Binder substitutions against a DUF4920 domain-containing protein

The target is a DUF4920 domain-containing protein from Bacteroidota.

Target sequence: MKKILATLAFATSALLFAQKSEIPEAVIGQQYGAGVSDAEVFNVYDTAQLAKELSEKDKLENIVLKAKVTAVCEKKGCWLTLKNDGGETVFVKMKDYAFFLPQSIIGKTVLMTADAERKETSVDELRHYAKDAKKSAEEIAKITKPKKEIRVLARGIKVVS

Starting minibinder sequence: SEEELREIERLKEEREDLREDFREMIEEASEEGDLDGNFTALVMYFMMMEDMRRHIERRERRYRRSQ

In silico complex, binder last:
């Protein structure tokens, strides 16, 4: 009786943990977040067009971006990066932290509804972050240039190839 | 509503899980000597931690007003 009760309590905890890690696999047509309806797909940006427009504007709102996924957060799938050959890092976070992506999305081409902006993190800010992350003085001293990236806020994502 | 409280608590839990994930990612990049990856991870860590904090705070404020 006691071992059965303890087993049930342990199994219940395991089920809650497993439910939090269940993310649909990234097959063609799979959608995440708000998804991407066919009616929304027009005037589609690629990462080169995105970078060019952001050199002229501070921010782009309510765009559709098509790009290949290069990396995703290994443990939680809460962010991803996009292929941008020879260009800046393109970093994507999910709106309201409301959805996650599976490892199987790496290498897929996706459509996403999003906002985008270019950001620069100064040397002083990077060093502050490194100190908060407990980096050594030697590691901090290696921070000599600002870090630029394109930040994308995704509302919906759809796997297209 | 009680649904909003659950969402606030979920976001707090997710933020703590993410903190641990980034700490591990930053340690791995340091061990591999990947300087660019390390700086990217640092930027992502602090951006997301602050953004989640602000998002949670906004939800808490809205909840208090609805009482």

All structures and binding outcomes here are computer predictions, not measurements.

The first step is D17->W, in the binder's first helix, and the variant is predicted to bind as well as the starting design. D17 lies against target K76 and forms a salt bridge with it. Tryptophan keeps the packing but cannot pair with the charge, which suggests that this salt bridge is dispensable. The starting design remains the running best.

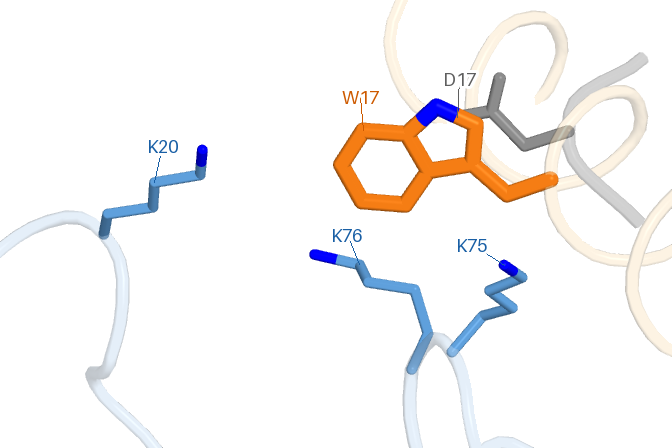
Binder D17->W near target K20, K75 and K76, with the old side chain in gray, the new one in orange and the target's residues in blue. These views use one predicted model apiece and draw its polar contacts as dashes; some don't hold up in repeat predictions, and the text doesn't count them.

With V43->I in the second helix, the binder's hold on the target is expected to stay about the same. Valine touches target T121 and K147, while the longer isoleucine keeps K147, leaves T121 and reaches F91 and L126. The new hydrophobic contacts bring no clear benefit, so V43 stays.

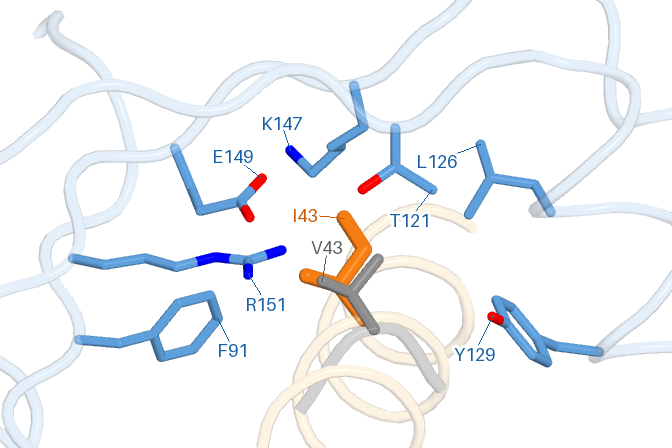
Binder V43->I among target F91, T121, L126 and K147.

The next step evaluates F39->V, also in the second helix. This binder is predicted to bind far more strongly than the running best. Phenylalanine rests on target I143, whereas valine sits against target L126 and K147; elsewhere, binder D21 gains a salt bridge to target K75. A plausible reading is that the ring is too bulky here and a smaller side chain lets the helix seat better. The substitution is carried forward.

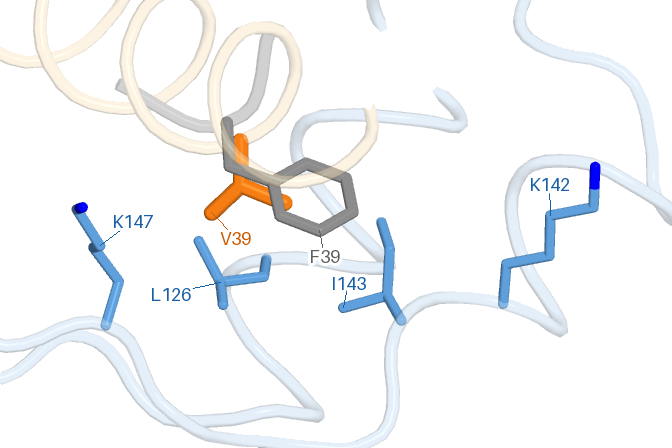
Binder F39->V with target L126, K142, I143 and K147.

In the event of M48->R, predicted affinity for the target falls sharply. From the middle of the second helix, methionine contacts target F91, K93 and Y97. The arginine variant yields no reliable bound structure, so its contacts cannot be read. A positive charge is probably costly among aromatic rings and beside a lysine. M48 is retained.

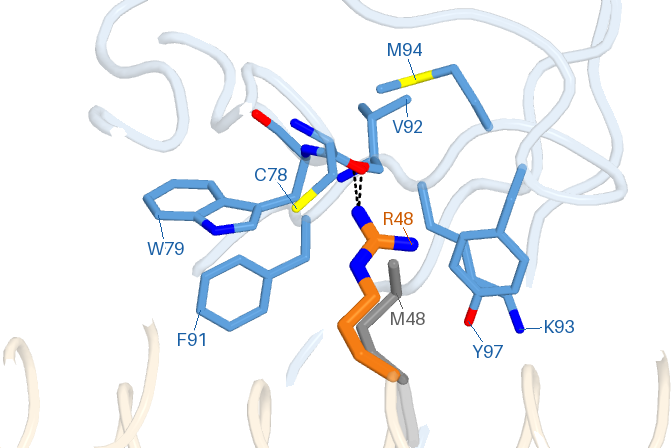
Binder M48->R with target W79, F91, K93 and Y97.

When it comes to D36->E, modelled binding stays about where it was. Both acids form a salt bridge from the start of the second helix to target K147, whose flexible side chain presumably accommodates the extra length. The running best keeps D36.

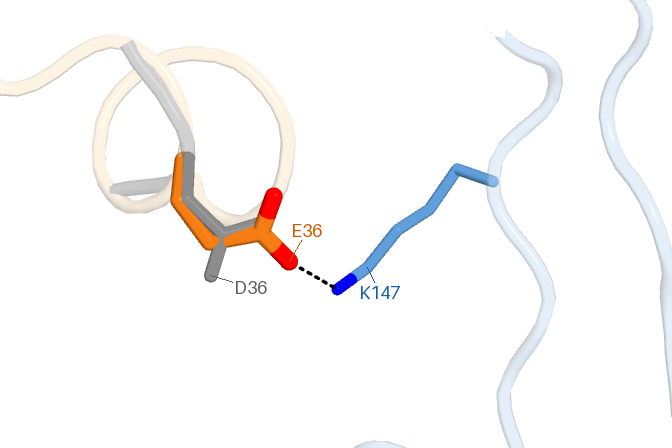
Binder D36->E beside target K147.

The substitution F46->Y seems not to matter for predicted binding. The binder's ring lies against target Y129 and D132 either way, and the added hydroxyl forms hydrogen bonds to D132 and to the backbone of Y129. These may only repay the cost of taking the hydroxyl out of water. F46 stays.

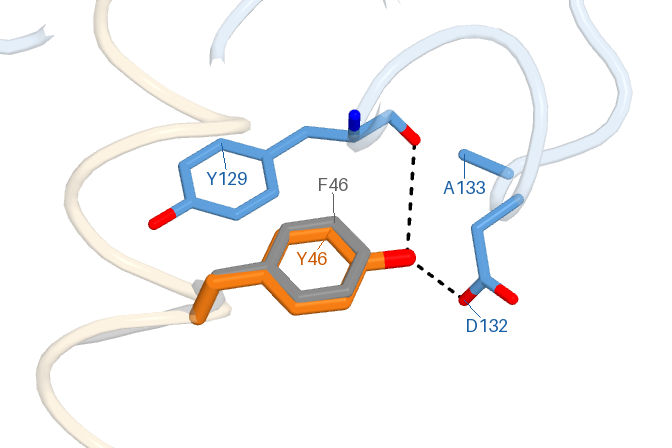
Binder F46->Y with target Y129, D132 and A133.

As a variant of the running best, M48->Q is predicted to be a much weaker binder. Of methionine's partners, target F91, K93 and Y97, glutamine keeps only Y97. The first helix also suffers: binder R10 loses its hydrogen bond to the target Y97 backbone, E14 leaves target F100, and D21 loses its salt bridge to target K75. Glutamine is close to methionine in size, so polarity is the likely problem, as with arginine. The substitution is dropped.

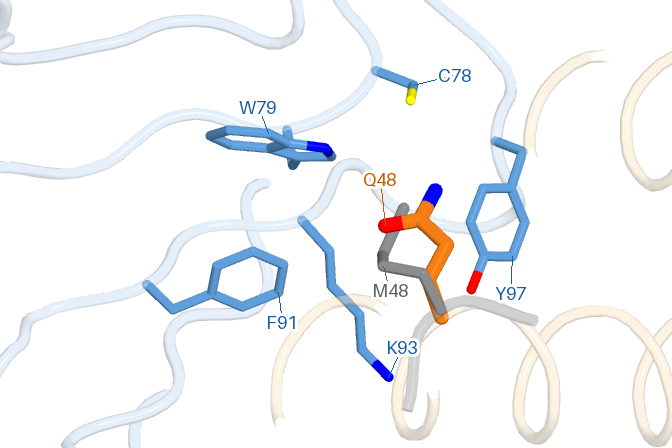
Binder M48->Q with target C78, W79, F91, K93 and Y97.

Provided M48->F is present, the binder's hold on the target is expected to tighten. Phenylalanine keeps the contacts with target F91, K93 and Y97 and also reaches W79. A rigid, nonpolar ring appears to fill this aromatic site better than methionine, enough to outweigh losses elsewhere, including the salt bridge from binder E24 to target K75. F48 joins V39 in the running best.

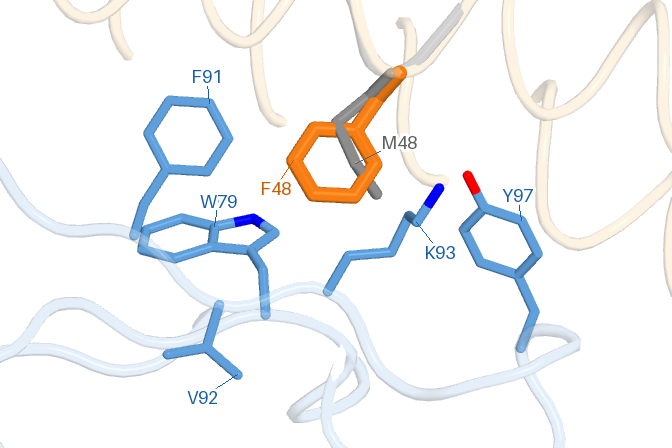
Binder M48->F among target W79, F91, V92, K93 and Y97.

Evaluated next is N38->L, early in the second helix. This binder is computed to bind more strongly than the running best. Both side chains only graze target K135 and E139, so direct contacts do not explain the gain. Elsewhere, binder L42 reaches target Y129, and salt bridges form at binder E24 and E27 while those at E20 and D36 disappear. Leucine favors a helix more than asparagine does and may steady this segment. L38 is carried forward.

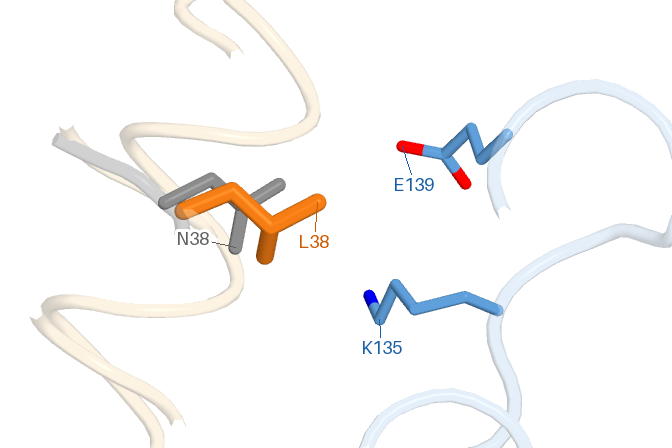
Binder N38->L near target K135 and E139.

With E14->L in the first helix, affinity for the target is predicted to stay put. Glutamate touches target F100, and leucine extends that contact to target K76, C78 and Y97. Although a nonpolar side chain looks suited to these neighbors, the wider contact brings no evident gain. The running best keeps E14.

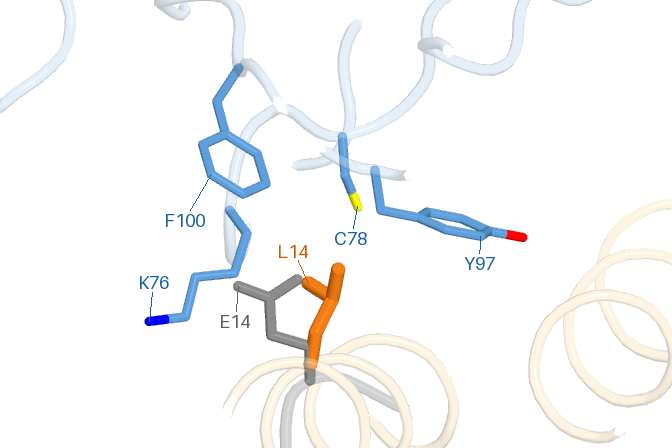
Binder E14->L with target K76, C78, Y97 and F100.

As for T40->L, computed binding is essentially unchanged. Threonine, in the second helix, makes a hydrogen bond to target K147. Leucine has no hydroxyl to offer and leans on target T89 instead. The exchange of a polar contact for packing seems roughly even, and T40 stays.

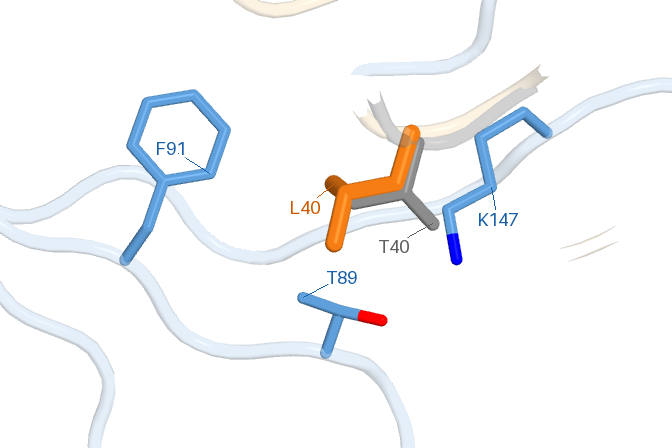
Binder T40->L with target T89, F91 and K147.

The step D21->E appears to make little difference to predicted binding. Aspartate lies against target K75 and pairs with its charge. Glutamate gives up that salt bridge but touches target C73, K75 and W79, with hydrogen bonds to W79 and the backbone of target E74. It also brings its negative charge close to that of E74, which may help cancel the gains. D21 is retained.

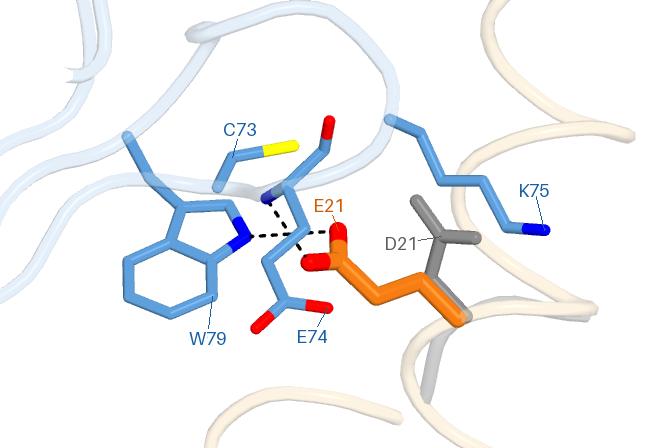
Binder D21->E with target C73, E74, K75 and W79.

As a variant of the running best, E27->R is modelled as an equally effective binder. Glutamate, late in the first helix, forms a salt bridge with target K135, which arginine only brushes. Meanwhile, binder E20 replaces E24 as a partner of target K75. Tolerance of a charge reversal suggests that the pairing with K135 contributes little. The running best is unchanged.

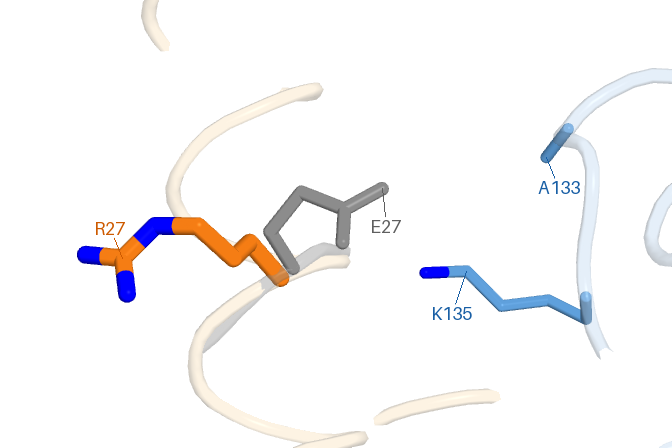
Binder E27->R near target A133 and K135.

Once L42->E is present, the binder's hold is expected to loosen greatly. Leucine, in the second helix, sits against Y129 and A130 on a target helix. Glutamate makes only glancing contact with these and with target A133 and K135. Nearby, binder E27, S30 and F46 lose their contacts with target K135, E139 and D132, respectively. The patch probably needs nonpolar cover, which a strongly hydrated carboxylate cannot give. L42 stays.

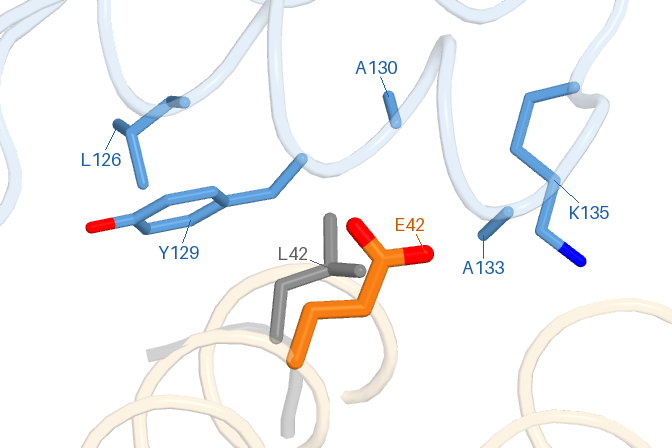
Binder L42->E with target L126, Y129, A130, A133 and K135.

F46->Y is evaluated again, now alongside binder L38 and F48. This variant is predicted to bind about as strongly as the running best. Phenylalanine touches target Y129 and D132, while tyrosine keeps only Y129 and makes none of its earlier hydrogen bonds. The hydroxyl offers no apparent advantage in either setting, so F46 is kept.

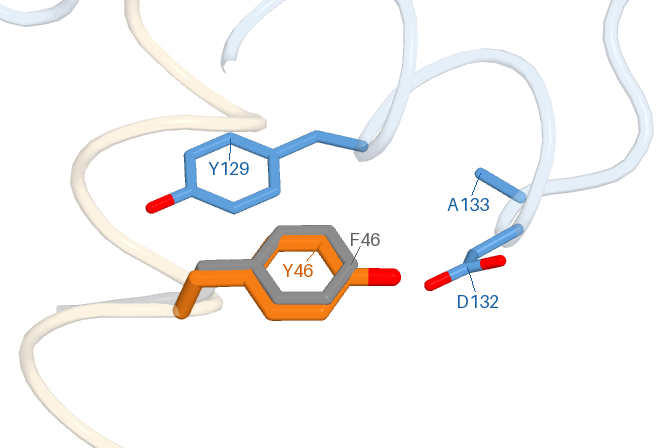
Binder F46->Y beside target Y129, D132 and A133.

In the event of F22->V, affinity for the target is expected to decrease. Phenylalanine reaches from the first helix to target W79, but valine makes no lasting contact with the target, and binder D21 loses its salt bridge to target K75. Valine is nonpolar too, so what is missing is probably the reach and flat face of the ring. F22 is retained.

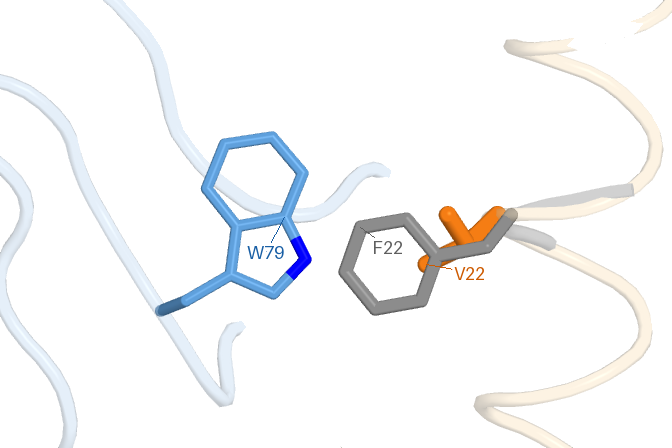
Binder F22->V with target W79.

When it comes to V39->E, predicted binding stays about level. Valine contacts target L126 and K147, and glutamate keeps only L126, while binder D36 regains its salt bridge to target K147. Since an acid serves about as well as valine, the earlier gain at this position more likely comes from removing phenylalanine than from anything particular to valine. V39 stays.

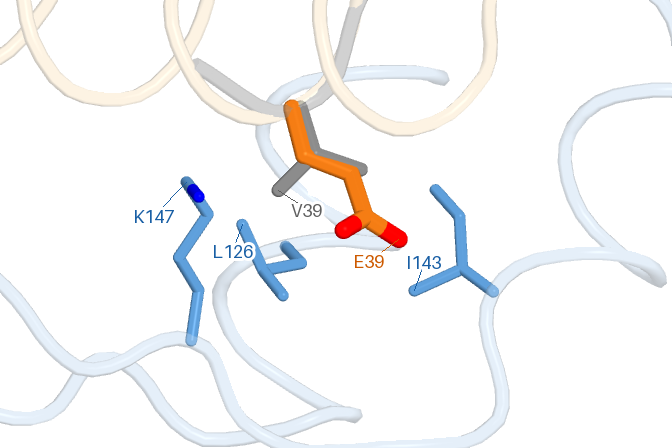
Binder V39->E with target L126, I143 and K147.

The best design overall carries N38->L/F39->V/M48->F. It is predicted to bind far better than the starting design, and its interface is modelled with confidence.

Final sequence: SEEELREIERLKEEREDLREDFREMIEEASEEGDLDGLVTALVMYFMFMEDMRRHIERRERRYRRSQ

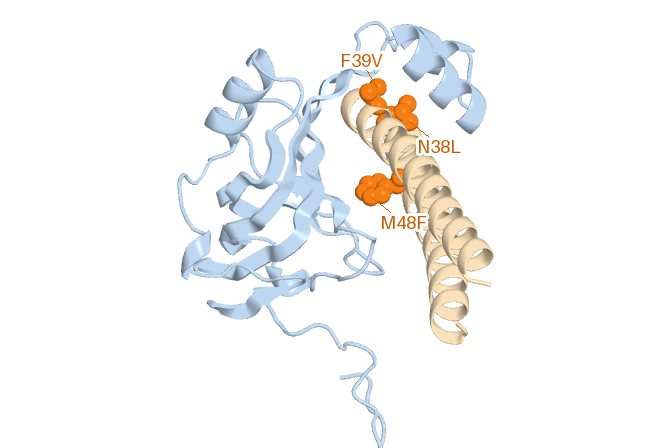
The whole final complex, with the target in pale blue, the binder in pale orange and the side chains of N38->L/F39->V/M48->F as orange spheres.

The predictions favor a binder that covers the target's aromatic patch, W79, F91 and Y97, with large nonpolar side chains. Binder position 48 does best with phenylalanine, less well with methionine and very poorly with glutamine or arginine. Position 22 does better with a ring that reaches target W79 than with valine. Binder M25, M44, M47 and M52 line the same patch, and D51 pairs with target K93 beside it, though none of these is varied.

Against the target helix bearing L126, Y129 and A130, the predictions favor leucine over an acid at binder position 42, and valine or glutamate over a bulky ring at 39. Leucine is preferred to asparagine at 38, perhaps for the sake of the binder's own helix, and either phenylalanine or tyrosine serves at 46.

The substitutions tried at binder positions 14, 17, 21, 27, 36, 40 and 43 leave predicted binding about the same, even when they add hydrogen bonds or remove a salt bridge. What the predictions favor most is well-fitted nonpolar packing at 22, 42 and 48, while avoiding a short side chain at 22, phenylalanine at 39, an acid at 42 and a polar or charged group at 48.